# Minibinder mutations against a putative pre-16S rRNA nuclease

The target was a putative pre-16S rRNA nuclease from an Acidobacteriota bacterium.

Target sequence: MVQDNKSPNPKELTDIKDAPGKGRLMCVDPGTRKIGVAVSDEMQMTVRPVELIVRRSWKNLLEKIVELIARYDARALVVGLPLGFEGGETEMSAEARDMARKFDLSLEIPVYLHDERLSTYTARGHLWKTGKEGDELRERLDAESAAVILSDFIETRNMIASRDA

Starting binder: DKREEAYYIARQLLRLAKSGSGTEKQYLKLFKKLAKVNSGVHSGFKNQRRQEEFAKKLASMSEKELKDLLAFIMGVDIEALDELAKR

A model of the two together, with the target as the first chain:
């Protein structure tokens, strides 16, 4: 039995079955200009965006995430993985993997990677209905993107759990 | 428009909790409506097992627990819900 989620390798998408089924989950979207953060309720039935973090240093980002984890009592952190359209690695996906590894080494809660290719598209579609544009739209997309990623993570985990039960 | 509807649904939920007569089905129906109208909410309401677990939990919640959940979902201060509960 794995005793500590601080192993050298962060969990991949295939480890999603180990994600806590109750308690708040938190998600960061490293593929946005500002890092979007979303949190679920304790029953994991709803998610919403809670923060936008200005990109500064790793230390500053880690401090902010630790504070948010404590504030919301988050039981796991999901990091979006911005693969290319065809599923290939990009500079952004490499950065996301490095971020997830550093969080996994630094945090007391498990860290997961989640493919975000369709989630960002869904967030843009959702906000298209509001009629917003320019910088306001971009900030809304950054905020909504983490929430969509987290919702997809939860839905995927629940689907796998239903199939295996 | 949508915000007024969300508050109306929240009031119905709080009245059910205060009365002690709310059923699992009533709570789930109202929360599904709330999730539909509340901007920025993404949900696990597509999964039947999770819906049943959630409905069971809702039926056992105190009024205080329900207010905390509603404040989170709606993105509002708990004080706004305290005023709503008085009506």
């Amino acid at each position: 039995m794995v005793q500590d989620n601080k192993s050298p390798n962060p969990k991949e998408l295939t480890d999603i079955k180990d994600a806590p089924g109750k308690g708040r989950l938190m998600c960061v979207d490293p593929g946005t200009r500002k890092i979007g953060v979303a949190v679920s309720d304790e029953m994991q039935m709803t998610v919403r965006p809670v923060e936008l973090i200005v990109r500064r240093s790793w230390k500053n980002l880690l401090e902010k995430i630790v504070e948010l984890i404590a504030r919301y009592d988050a039981r796991a952190l999901v990091v979006g993985l911005p693969l290319g359209f065809e599923g290939g690695e990009t500079e952004m996906s490499a950065e996301a993997r490095d971020m997830a590894r550093k969080f996994d080494l630094s945090l007391e809660i498990p860290v997961y990677l989640h493919d975000e290719r369709l989630s960002t598209y869904t967030a843009r579609g959702h906000l298209w209905k509001t009629g917003k544009e320019g910088d306001e739209l971009r900030e809304r997309l950054d905020a909504e993107s983490a929430a969509v990623i987290l919702s997809d993570f939860i839905e995927t985990r629940n689907m796998i759990a239903s199939r295996d039960a | 428009d949508k915000r007024e509807e969300a508050y109306y649904i929240a009031r119905q939920l709080l009245r059910l909790a205060k009365s002690g007569s709310g059923t699992e089905k009533q709570y789930l129906k109202l929360f599904k409506k709330l999730a539909k109208v509340n901007s920025g909410v993404h949900s696990g309401f597509k999964n039947q097992r999770r819906q049943e677990e959630f409905a069971k939990k809702l039926a056992s919640m105190s009024e205080k627990e329900l207010k905390d959940l509603l404040a989170f979902i709606m993105g509002v201060d708990i004080e706004a819900l305290d005023e709503l509960a008085k009506r």

All structures and outcomes here were computed, and none has been tested in the laboratory.

## The binder's central loop and neighboring helices

The first step was Phe45Met/Leu69Ile. The binder's loop residue Phe45 had rested against target Met45, and Leu69, in helix 4, against target Asp41. The pair was predicted to weaken binding. Ile69 reached target Met43 as well, but the new methionine found no stable partner. The binder also shifted, losing the backbone hydrogen bond from its Gly44 to target Met45, which may explain the decline.

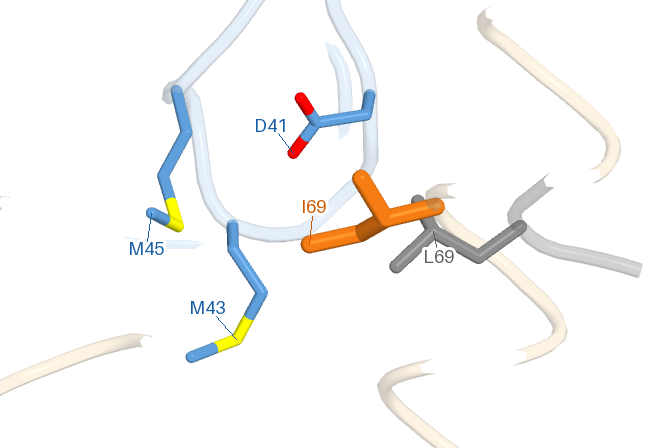
Leu69Ile near target Asp41, Met43 and Met45, with the old side chain gray, the new one orange and target residues blue. Here and below, any dashes link polar atoms that lie close in one sampled model; the text follows the consensus of the predictions, so the two can differ.

His42Tyr changed a loop residue that had hydrogen-bonded to target Glu144, paired backbones with Val47, and nestled against Val47, Ala147, Val148 and Ser151. It scored below the parent sequence, still the starting binder. Tyr42 only grazed target Ser151, so the longer ring probably could not fit where histidine had made both bonds.

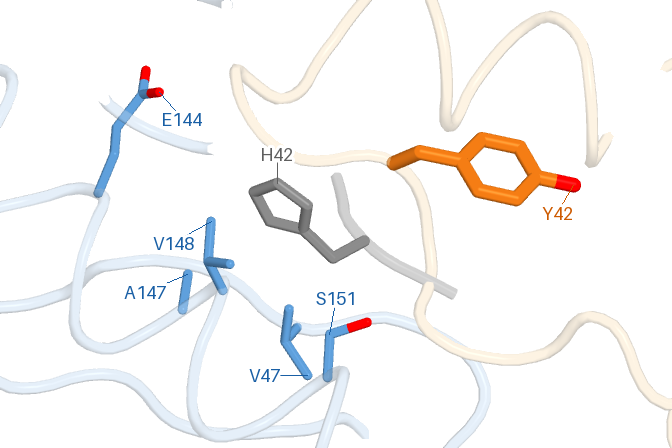
His42Tyr near target Val47, Glu144, Ala147, Val148 and Ser151.

Next came Phe45Leu/Arg50Tyr/Phe54His/Leu69Tyr. In helix 3, Arg50 had bonded to the backbone of target Gly21 and Met43 and touched Asn158, while Phe54 had covered target Met43 and Met45. Phe45 and Leu69 had their original contacts. This variant was predicted to bind more weakly. Although Tyr69 added target Met43, Leu45 had no lasting contact, Tyr50 kept only target Asn158, and His54 only target Met45. These losses plausibly added up.

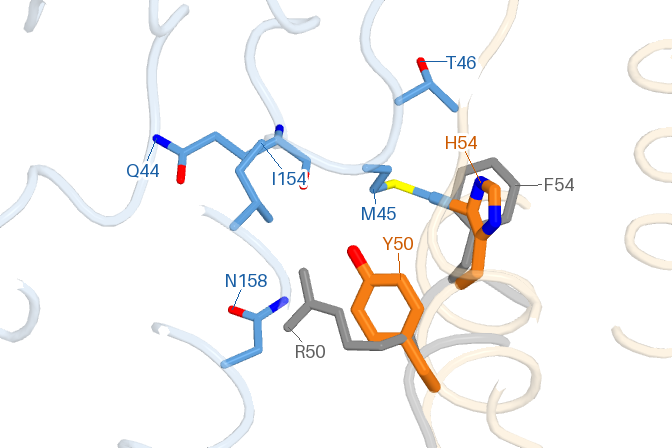
Arg50Tyr/Phe54His near target Met45 and Asn158, with the old binder overlaid on the new pose.

Phe45Ser, on its own, replaced the ring lying against target Met45 with a small polar group. It was predicted to be beneficial and became the parent sequence. Ser45 still touched that methionine, paired backbones with target Gln44 and hydrogen-bonded to Asn158. Binder Lys46 traded its salt bridge with target Glu155 for a backbone hydrogen bond. A small residue may let the loop settle closer than phenylalanine, methionine or leucine did.

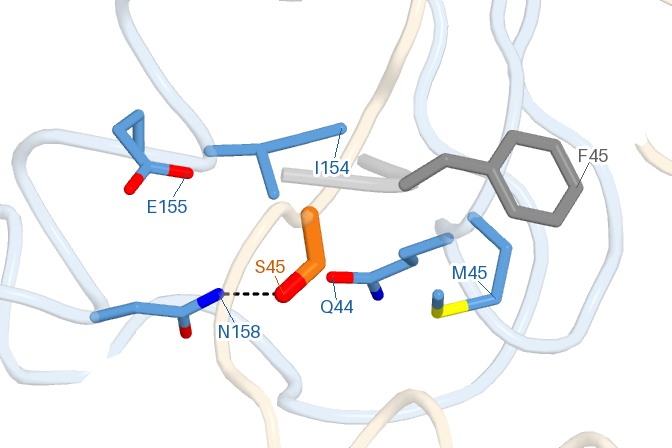
Phe45Ser near target Gln44, Met45 and Asn158, with the old binder overlaid on the new pose.

## Around the target's strands

In Arg50Leu/Phe72Met, the arginine had bonded to the backbone of target Gly21, near the like-charged Arg157. Phe72, in helix 4, had lain across target Arg24, Val39, Ser40, Asp41 and Arg48. The mutations were predicted to diminish binding sharply. Leu50 touched only target Asn158, and Met72 kept a backbone-mediated bond to Arg48 but lost packing against both target arginines. A flexible chain may cover this patch less well than a flat ring, though either mutation could be responsible.

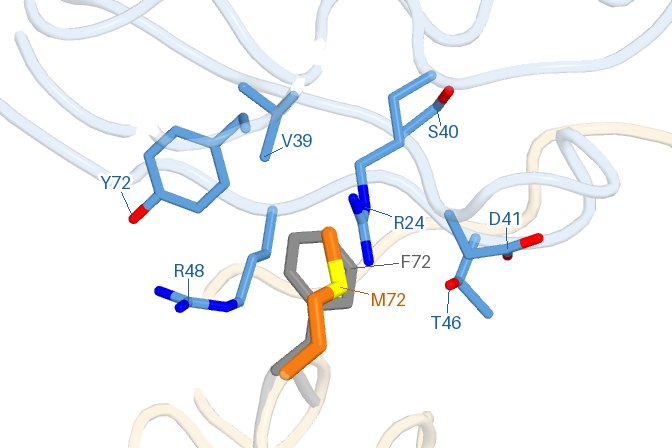
Phe72Met near target Arg24, Val39, Ser40, Asp41 and Arg48.

Val41Ile added one carbon to a loop residue seated against target Thr46 and Arg48. It scored far below the parent sequence. Ile41 merely brushed target Thr46 and Val47, and binder Ser45 and Lys46 lost their hydrogen bonds to target Asn158 and Glu155. The loop appeared to have little room for extra bulk here.

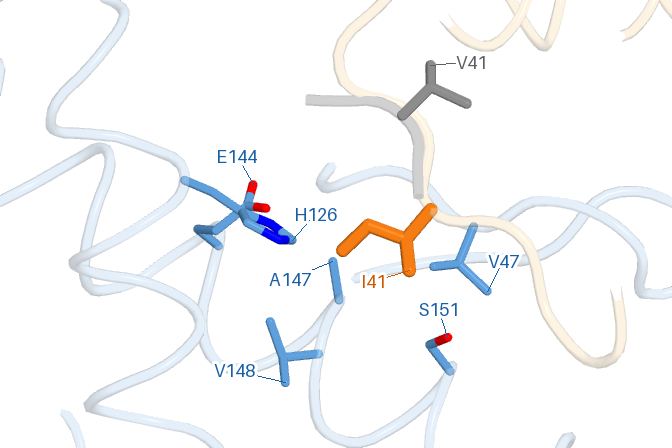
Val41Ile near target Val47, Ala147, Val148 and Ser151, with the old binder overlaid on the new pose.

Lys57Gln/Phe72Tyr altered a helix 3 lysine touching target Met43 and the ring spanning target Val39 to Asp41. The result was predicted to bind much more weakly. Gln57 retained its contact, and Tyr72 hydrogen-bonded to the backbone of target Val39, Asp41 and Thr46, while losing Arg24 and its former bond to Arg48. Burying a hydroxyl may have cost more than the new bonds repaid, but losing the lysine's charge could also have mattered.

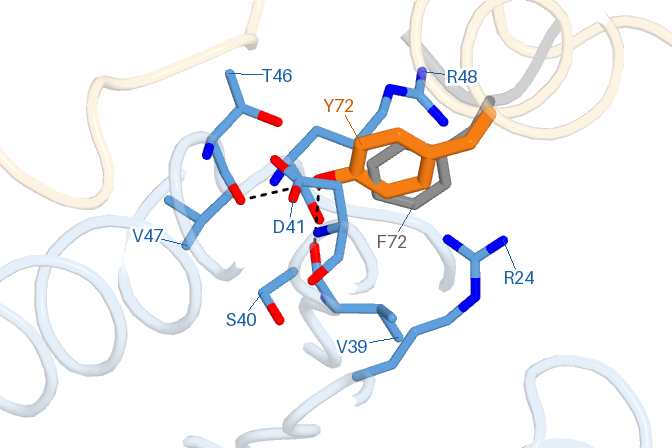
Phe72Tyr near target Arg24, Val39, Asp41, Thr46 and Arg48.

## Around target Met45 and Thr46

Gly44Leu/Ser45Leu enlarged adjacent loop residues. Gly44 had paired backbones with target Met45, and Ser45 had bonded to target Gln44 and Asn158. The step was predicted to be strongly deleterious. Leu44 gained packing against target Met45, Ser151, Ile154 and Glu155, but Leu45 lost both of the serine's bonds, and neighboring loop residues lost bonds too. The leucines probably crowded the loop.

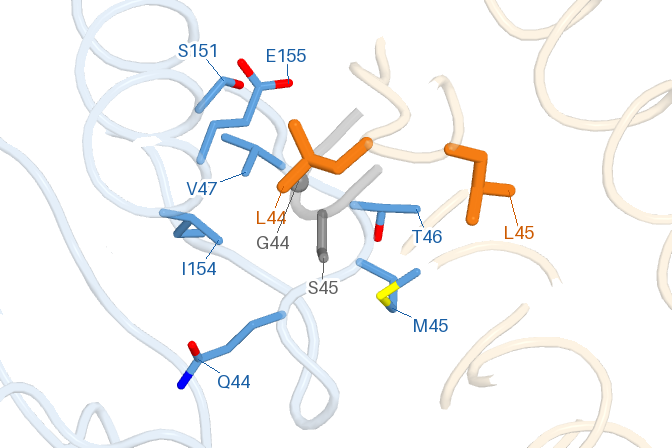
Gly44Leu/Ser45Leu near target Gln44, Met45, Ser151, Ile154 and Glu155.

Ala35Val/Gly75Ala involved peripheral residues: Ala35 in helix 2 had grazed target Thr46, and Gly75, in a loop, target Arg48. The pair was predicted to boost binding and was carried forward. Both contacts stayed faint and did not explain the gain. Elsewhere, binder Phe31 and Leu58 met target Met45, and Met61 met target Met43, perhaps through a subtle reseating of the binder, while Ser45 lost its bond to target Asn158.

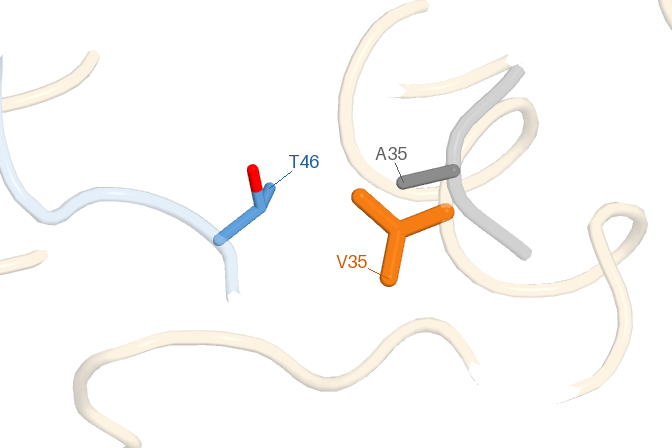
Ala35Val beside target Thr46.

Val35Ala/Lys46Arg/Phe54Tyr/Ala75Arg followed. Val35 and Ala75 had been marginal contacts, Lys46 now had no regular partner, and Phe54 lay on target Met45. The combination was predicted to be neutral and was not kept. Ala35 and Arg46 made no persistent contact, and Tyr54 stayed on the methionine. Arg75 packed against target Arg48, where charge repulsion may have offset any benefit.

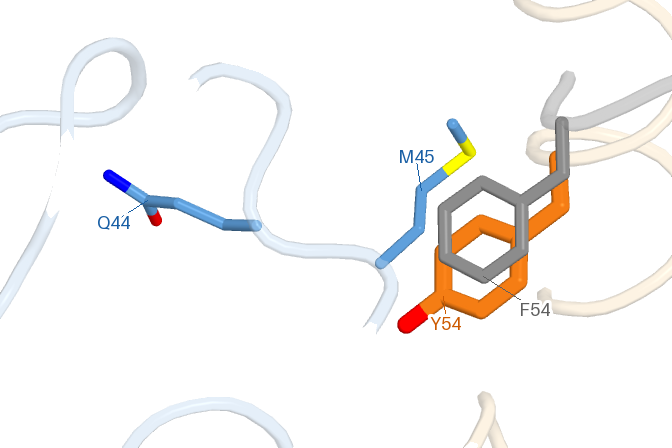
Phe54Tyr near target Gln44 and Met45.

In Ser43Thr/Gly44Val/Arg50Glu/Glu65Gln, loop residues Ser43 and Gly44 had only skimmed the area of target Met45 and Ser151. Arg50 had touched target Asn158, and Glu65, in helix 4, had no steady partner. The set was predicted to strengthen binding and became the parent sequence. Val44 packed against target Met45, Thr46, Ile154 and Glu155, with backbone-mediated bonds to Met45 and Ser151. Glu50 hydrogen-bonded to target Asn158, while Thr43 and Gln65 made only light contact. A compact side chain filling the space at 44 and a polar partner for the asparagine were plausible contributors, though neither was tested alone.

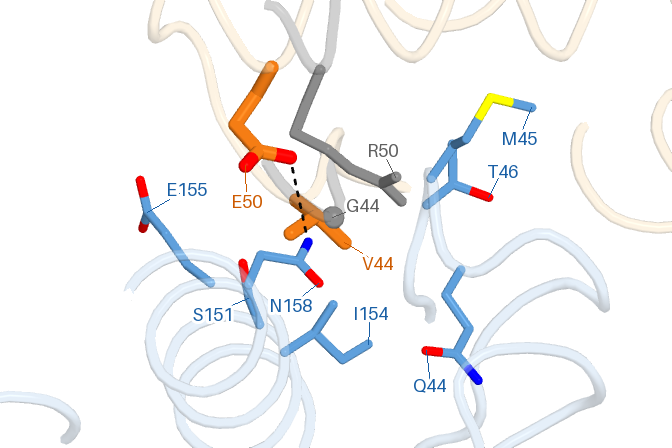
Gly44Val/Arg50Glu near target Met45, Thr46, Ser151, Ile154, Glu155 and Asn158.

## From target Arg48 to Glu144 and Glu155

Val41Ile/His42Val changed the valine on target Thr46 and Arg48 and the histidine bonded to target Glu144. It scored below the parent sequence. Ile41 preserved the valine's contacts, and Val42 kept the backbone pairing with target Val47 and touched Ala147, but its side chain could not bond to Glu144. That loss, along with bonds lost by binder residues 44, 45 and 50, suggested a less securely held loop.

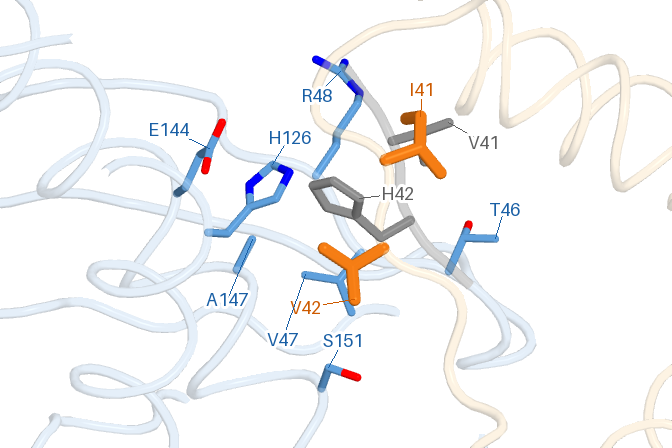
Val41Ile/His42Val near target Thr46, Val47, Arg48, Glu144 and Ala147.

Before Leu69Ile/Phe72His, the leucine had touched target Asp41 and Met45, and the phenylalanine target Val39 to Asp41, Thr46 and Arg48. The pair was predicted to weaken binding. Ile69 exchanged target Met45 for Met43, and His72 kept most of its packing and hydrogen-bonded to Thr46. Binder Val44 and Ser45 lost bonds to target Ser151 and Glu155. As with tyrosine, a more polar ring may have suited the patch less well.

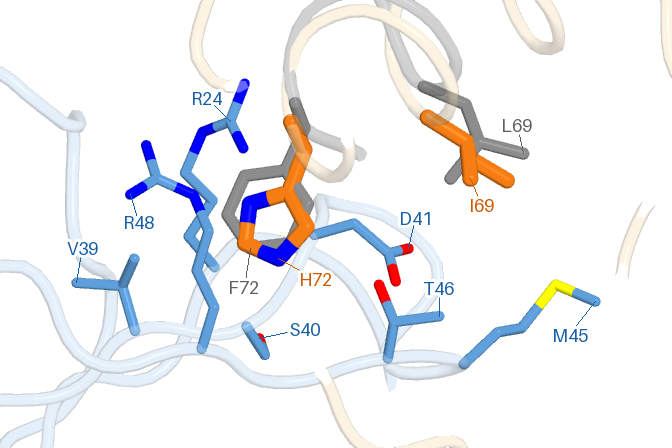
Leu69Ile/Phe72His near target Val39, Asp41, Met45, Thr46 and Arg48.

Ser39Gly/Val41Ile combined a loop serine that had no consistent target contact with the valine on target Thr46 and Arg48. Binding was predicted to diminish greatly. Gly39 remained without a partner, Ile41 kept both contacts, and binder Ile73 left target Thr46. The contacts did not account for so large a drop, although isoleucine's bulk or glycine's flexibility might.

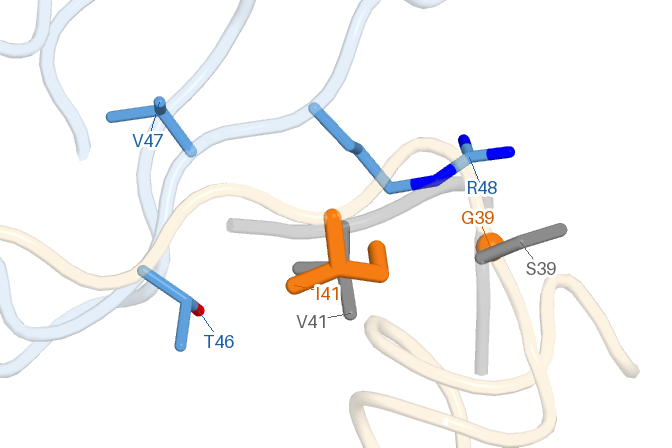
Ser39Gly/Val41Ile near target Thr46, Val47 and Arg48.

Val44Leu/Met61Glu/Gln65Glu/Ile73Val changed the valine between target Met45 and Ile154, two residues near target Met43, and a helix 4 isoleucine that had touched target Thr46 and bonded to Arg48. It scored far below the parent sequence. Leu44 kept its packing but lost the bond to target Ser151, and Val73 scarcely reached Thr46. Both new glutamates lay by target Met43, close to the acidic Asp41 and Glu42. Loop crowding, lost packing and added negative charge could each have contributed.

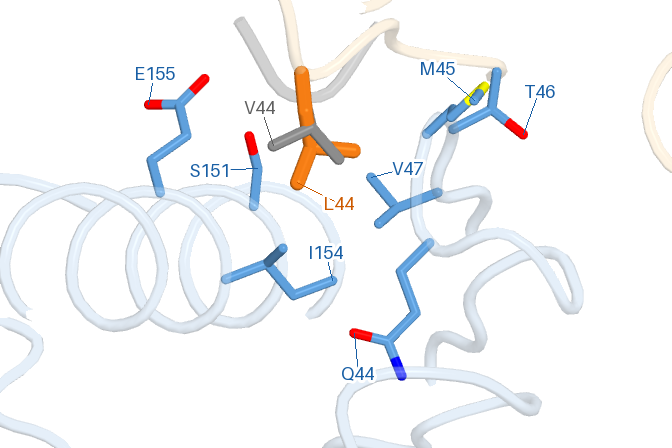
Val44Leu near target Met45, Thr46, Ser151, Ile154 and Glu155.

## What the target favored

The best design carried Ala35Val/Ser43Thr/Gly44Val/Phe45Ser/Arg50Glu/Glu65Gln/Gly75Ala. It was predicted to bind far more tightly than the starting binder, with a confidently modelled interface.

Final binder: DKREEAYYIARQLLRLAKSGSGTEKQYLKLFKKLVKVNSGVHTVSKNQREQEEFAKKLASMSEKQLKDLLAFIMAVDIEALDELAKR

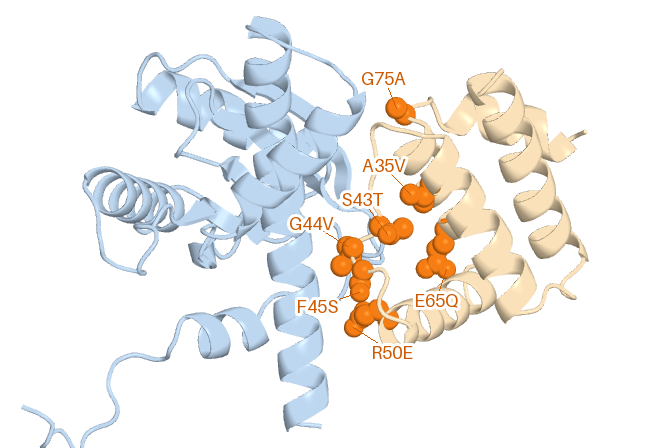
The final complex, with the target pale blue, the binder pale orange and side chains that differ from the start as orange spheres.

The predictions favored a closely fitted binder loop: valine at 41 against target Thr46 and Arg48, histidine at 42 bonded to Glu144, compact valine at 44 beside Ile154, and small, polar serine at 45 near Glu155. Glutamate at binder position 50 suited target Asn158, though that mutation and Val44 arrived together with others.

Around the loop, the best model placed binder Phe31, Phe54, Leu58, Met61, Leu69 and Ile73 as nonpolar cover for target Met43, Met45 and Thr46, with Phe72 lying across target Val39 to Asp41 and Arg48.

The predictions argued most directly against isoleucine at binder position 41, tyrosine at 42 and a bulky residue at 45. Leucine at 44, replacements for Leu69 or Phe72, and acidic residues at 61 and 65 together also accompanied weaker predicted binding, but were only tried alongside other mutations.